Mutating a minibinder against a RidA family protein

The target was a RidA family protein from Actinomycetes.

Target sequence: MPRRESIDLDGFAHANPIPAASRIGSLLFSGVLTGRDAATGSMPATLDEQCVAVFARVRELMQAAGGSTDHIAKMTFWLADYRDRTALNREWLAMFPDPASRPARQAMAASLDGGCLIQCDLVAVMDDAGGAGPASP

Starting binder sequence: DEELEEEVAARVEELARYIEENNGSKEAYLEAKAAFKAFAAERGLEANILSAASKKYKSVVFSYKKKNSDDLTVIYYTFKRR

Backbone model:
């Protein structure tokens, strides 16, 4: 078994040969996550919709990795409109309602392609890789 | 409006089941999306369905809000691929 494991998501368009995330032991690092719809490949038109989609993609990545959003230690966001945080904060508070238990967060302005208004990546600390073996149901 | 929320939740469950029964196919997804938008429009709501997927799971995410409102309701439905 290779030390580094690649994790893929459906609808993650690959112009380059990269995975959705990479894991070594307890540490998981995602690539760039956008709100591109998995079923259609389309980018939702509004920031509200893209935030919903990005957070759905985050939830799905953590589930695919065998964990949950509780494992997320840090999230970084890139915004086409740096000042417009309403939709991001709405989804953020919904996913991380406990003010004593939120990931670290950073947001930056960026020029984004293809109608993308928001994208993110994340770092997670997973349960021990030994615990992910055949004992899991 | 509690009555409207219950009506939407019932429709969401029905459409999510339809999508799941069809293993999240693009055709079923697009049919459900059109149906949900039509259902919402009849009730003065703006609505959408969004999707995410991995090897093991598919998620469909229903969102809706009343016109002229910033209060978006989001409902997640996740199922294992078959």
């Amino acid at each position: 078994m290779p030390r580094r494991e690649s994790i893929d998501l459906d609808g993650f368009a690959h112009a380059n040969p990269i995975p959705a995330a990479s894991r070594i032991g307890s540490l998981l690092f995602s690539g760039v996550l956008t709100g591109r719809d998995a079923a259609t490949g389309s980018m939702p038109a509004t920031l509200d919709e893209q935030c919903v989609a990005v957070f759905a993609r985050v939830r799905e990545l953590m589930q695919a990795a065998g964990g949950s959003t509780d494992h997320i230690a840090k999230m970084t966001f890139w915004l086409a409109d740096y000042r417009d945080r309403t939709a991001l904060n709405r989804e953020w508070l919904a996913m991380f309602p406990d003010p004593a238990s939120r990931p670290a967060r950073q947001a930056m302005a960026a020029s984004l392609d293809g109608g993308c208004l928001i994208q993110c990546d994340l770092v997670a600390v997973m349960d021990d890789a030994g615990g992910a073996g055949p004992a899991s149901p | 409006d509690e009555e409207l929320e219950e009506e939407v939740a019932a429709r969401v469950e029905e459409l999510a089941r339809y999508i799941e029964e069809n293993n999240g196919s693009k055709e079923a997804y697009l049919e459900a999306k059109a149906a949900f938008k039509a259902f919402a429009a009849e009730r003065g709501l703006e609505a959408n369905i969004l999707s995410a997927a991995s090897k093991k799971y598919k998620s469909v995410v229903f969102s809706y809000k009343k016109k002229n409102s910033d209060d978006l309701t989001v409902i997640y439905y996740t199922f294992k691929r078959r």

All structures and outcomes here were computed predictions, and none was measured.

1. The first template, meaning the best design so far, was the starting binder. S54G removed a loop serine that only brushed target D8, L9, D10, E60 and A64. Under this variant, interaction with the target was predicted to be disfavoured. G54 made a backbone hydrogen bond to target E60, but binder Y57 lost its packing against target Q63, which may have outweighed the gain.

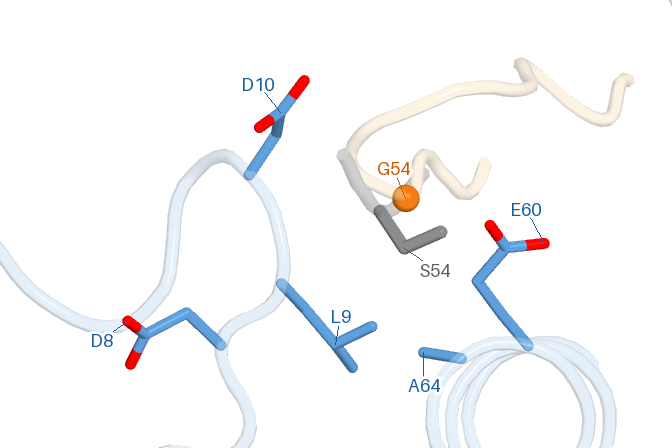
S54G near target D8, L9, D10, E60 and A64, with the old side chain gray, the new residue orange and target residues blue. Only one of the repeated predictions is pictured each time, with dashes for its possible hydrogen bonds; the discussion ignores those that don't recur across predictions.

2. Y29G removed a tyrosine in the binder's second helix that hydrogen-bonded to target D37 and packed against D37, A39 and T40. Our model suggested that this greatly hindered recognition. The complex could not be placed reliably, probably because glycine supplied neither the hydroxyl nor the ring that had held this target loop.

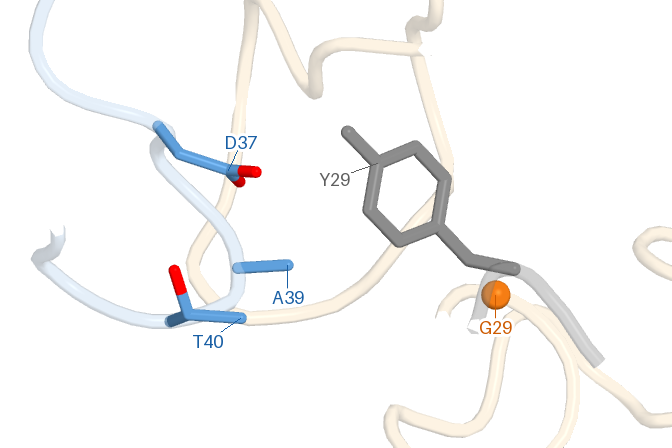
Y29G beside target D37, A39 and T40.

3. K55R replaced a binder loop lysine that grazed target D8. Set against the template, the variant was a weaker predicted binder. Arginine kept both the positive charge and the faint contact with D8, so the contacts did not explain the decline.

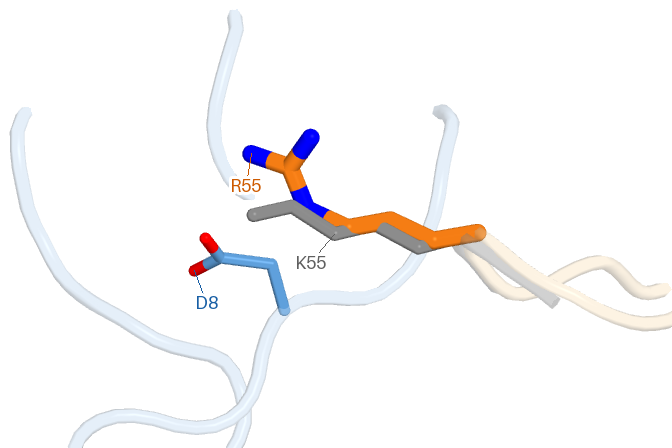
K55R near target D8.

4. Y29D/A53R/K58D changed the same tyrosine, a first-strand alanine that packed on target D10 and shared a backbone hydrogen bond with it, and a second-strand lysine at the fringe of target E60. The variant's modelled binding fell far short of the template's, with no dependable pose. The new aspartates may have been repelled by target D37 and E60, though no mutation could be blamed individually.

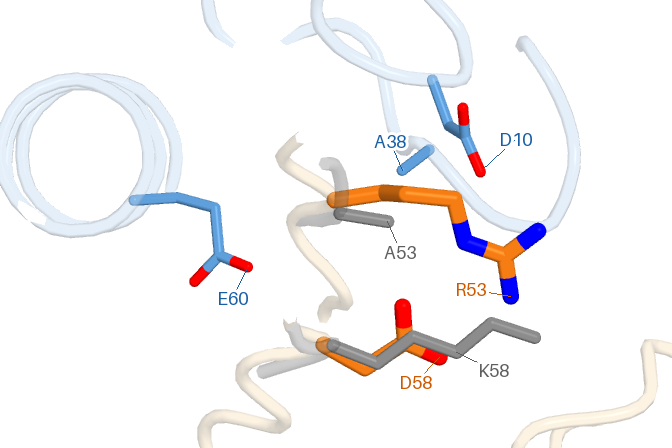
A53R and K58D with target D10, A38 and E60, overlaid on the template's pose.

5. A52P altered a first-strand alanine that rested against target A56 and E60. When it was applied, predicted binding went down, and the binder's placement became uncertain. Proline restricts the backbone and lacks an amide hydrogen, so it may have distorted the strand.

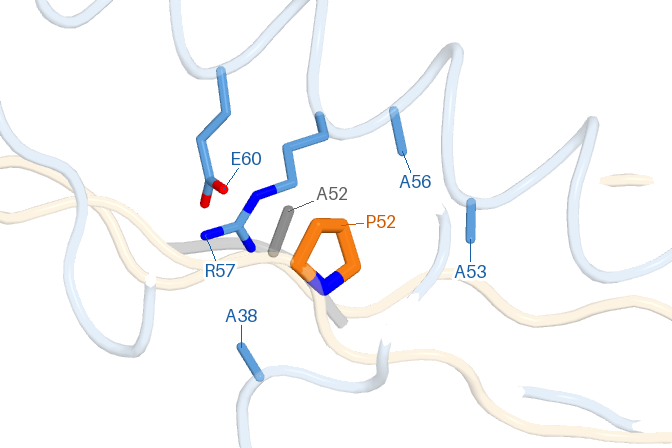
A52P among target A38, A53, A56, R57 and E60.

6. S54D replaced the loop serine lying loosely near target D8, L9, D10, E60 and A64. It made computed binding much weaker and left no trustworthy pose. A negative charge among those acidic residues was a plausible cause, although the milder loss with glycine showed that charge was not all that mattered here.

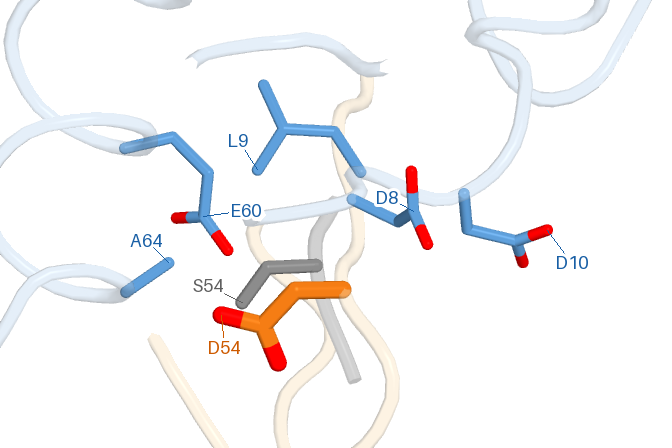
S54D near target D8, L9, D10, E60 and A64.

7. K55L put leucine in place of the lysine that skimmed target D8. Under this variant, the modelled interaction was disfavoured and the pose was unresolved. Since arginine had also fared worse, loss of charge could not account for both results, and the apparent preference for lysine remained unexplained.

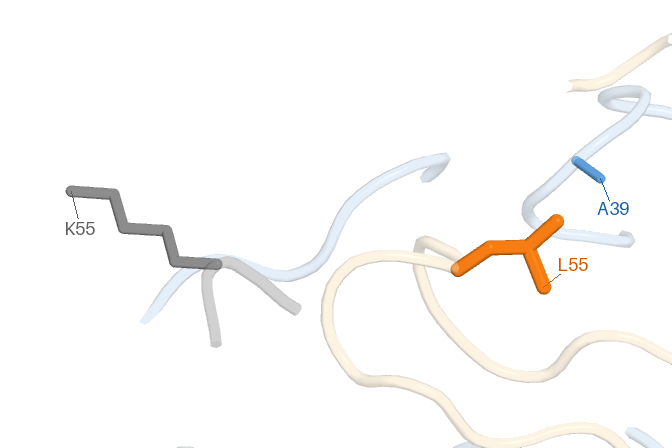
K55L with target A39, overlaid on the template's pose.

8. S63V changed a second-strand serine that had no consistent contact with the target. Our model suggested that it enhanced recognition. V63 packed against target V52, joining binder L50, V61 and V74, and probably helped by extending this hydrophobic cluster with a side chain well suited to strands. This variant became the template.

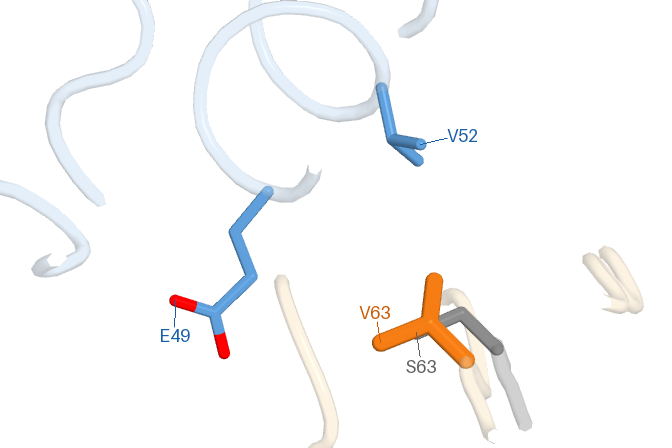
S63V beside target E49 and V52.

9. L30Q replaced a second-helix leucine in marginal contact with target T40. Compared with the new template, the variant was predicted to be a weaker binder. Q30 did pack against T40, so the contacts gave no clear reason, and closer contact alone did not ensure a gain.

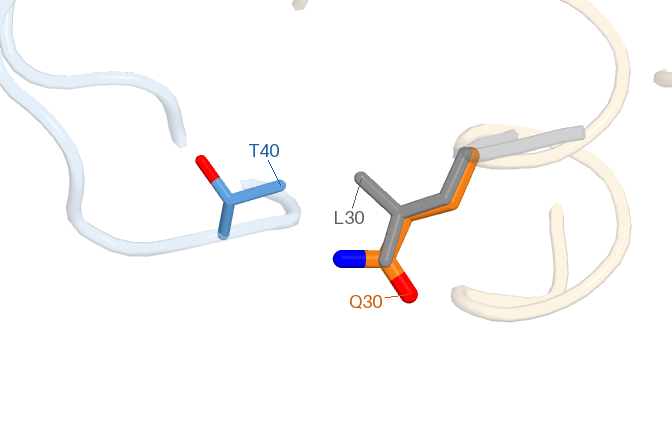
L30Q beside target T40.

10. N48Q/A53P/L72V changed a first-strand asparagine that hydrogen-bonded to and packed on target E49, the alanine paired with target D10, and a loop leucine lying against target R90. Predicted binding underperformed the template by a wide margin, and no reliable complex emerged. Proline may have disrupted the backbone pairing with D10, but its effect could not be separated from the others.

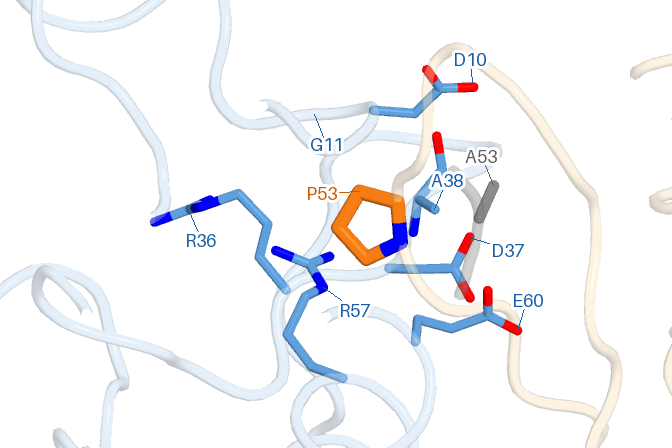
A53P with target D10, G11, R36, D37, A38, R57 and E60, overlaid on the template's pose.

11. A47G/S54G/Y57Q changed a first-strand alanine with no lasting target contact, the serine skirting target L9, D10, E60 and A64, and a second-strand tyrosine packed against target Q63. With these applied, computed binding went down. Neither G47 nor Q57 held a contact, while G54 brushed target D10, G11 and A38. Binder K33 gained a salt bridge to target D37, but binder S51 lost hydrogen bonds to that residue and to the backbone of A38 and A39. The added glycines may have loosened the strand carrying S51.

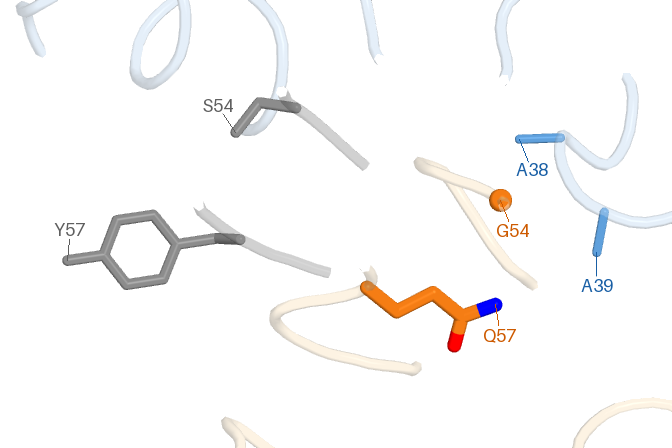
S54G and Y57Q with target A38 and A39, the template overlaid on the variant's pose.

12. L50Y/K65S/L72P replaced a first-strand leucine nestled against target P44, E49 and V52, a second-strand lysine salt-bridged to target D48, and the leucine on target R90. Together they made predicted binding far weaker, with no credible pose. Crowding by tyrosine, loss of the charge pair and a stiffened loop were all possible causes.

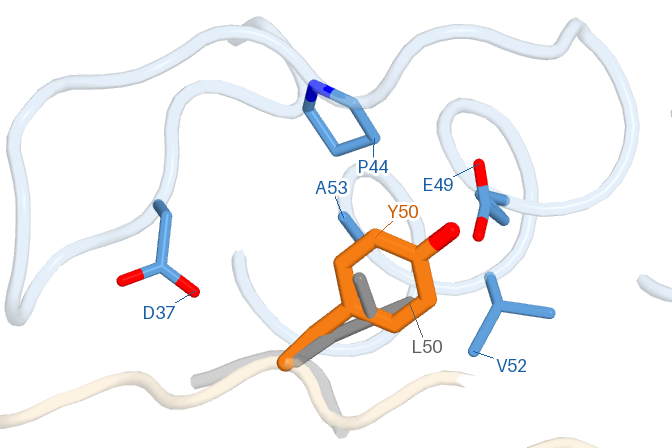
L50Y with target D37, P44, E49, V52 and A53, overlaid on the template's pose.

13. L50V shortened that same leucine against target P44, E49 and V52. Under this variant, the predicted interaction was essentially unaffected. V50 packed against target A53 instead, suggesting that a smaller aliphatic side chain could find comparable support nearby. The template kept L50.

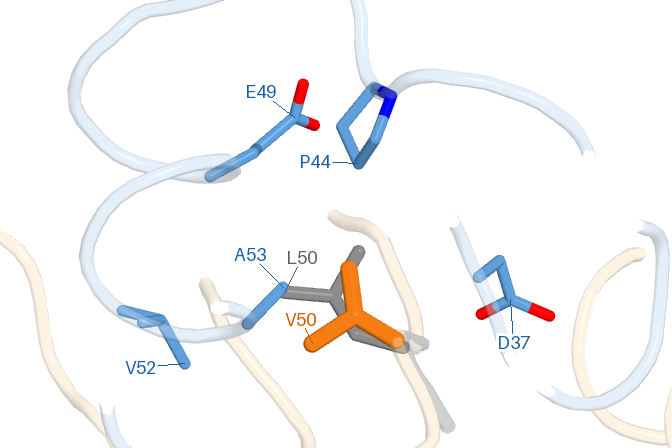
L50V among target D37, P44, E49, V52 and A53.

14. S54G/K58I/R81L changed the serine near target L9, D10, E60 and A64, the lysine grazing E60, and a loop arginine salt-bridged to D10. Our model suggested that the combination enhanced recognition. I58 and L81 only brushed target E60 and D10, respectively, but G54 formed a backbone-to-backbone hydrogen bond with D10, and the backbone of binder K56 also bonded to D10. These bonds may have more than replaced the salt bridge. S54G had fared worse alone in step 1, so the credit belonged to the set, which was carried into the template.

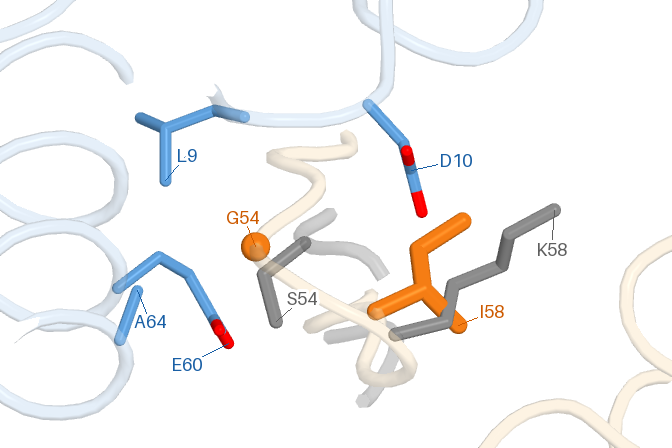
S54G and K58I near target L9, D10, E60 and A64.

15. Y29R replaced the tyrosine that hydrogen-bonded to target D37 and lay against D37, A39 and T40. Set against the template, the variant was a far weaker predicted binder, without a well-defined pose. Arginine could in principle have paired with D37, but this result, like those with glycine and aspartate, suggested that the site needed tyrosine's ring and hydroxyl.

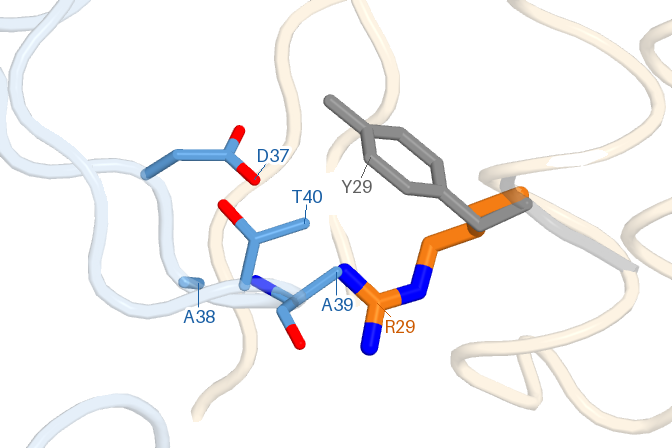
Y29R with target D37, A38, A39 and T40, overlaid on the template's pose.

16. Y57Q, this time alone, replaced the tyrosine packed against target Q63. The variant's predicted binding outperformed the template. Q57 hydrogen-bonded to and packed against both target E60 and Q63, probably because its flexible amide suited this polar helix surface. It had made no such contacts in step 11, so its value appeared to depend on the surrounding sequence. The mutation was kept.

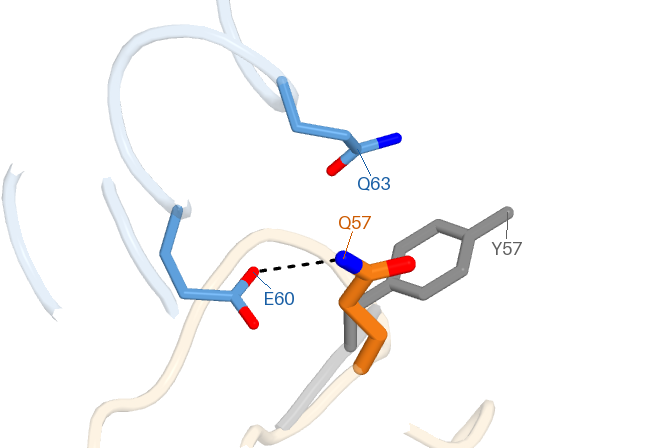
Y57Q beside target E60 and Q63.

The best design overall carried S54G/Y57Q/K58I/S63V/R81L. It was predicted to bind far better than the starting binder, and its interface was modelled with confidence.

Final binder sequence: DEELEEEVAARVEELARYIEENNGSKEAYLEAKAAFKAFAAERGLEANILSAAGKKQISVVFVYKKKNSDDLTVIYYTFKLR

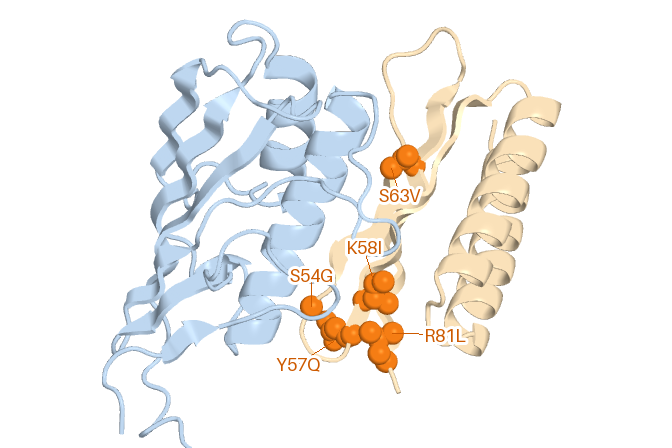
The final complex, with the target pale blue, the binder pale orange and side chains that differ from the start shown as orange spheres.

Against this target, the predictions favoured tyrosine at binder position 29 and a hydrogen-bonding serine at 51, together holding the target loop from D37 to T40. They favoured aliphatic side chains around target V52, supplied by binder L50, V61, V63 and V74, with valine also tolerated at 50. Target D10 was met by binder A53 and the backbone of G54 and K56, with glycine favoured only alongside I58 and L81. Target E60 and Q63 suited neutral polar partners, binder Q57 reaching both and S59 bonding to E60.

Binder N48 on target E49, K65 on D48, L72 on R90 and Y76 on A56 and R59 completed the main contacts, though none was tested alone. The predictions argued against replacing binder Y29, K55 or L30 with the residues tried, against proline at 52 and possibly 53, and against placing a negative charge near the target's acidic residues, most clearly at binder position 54.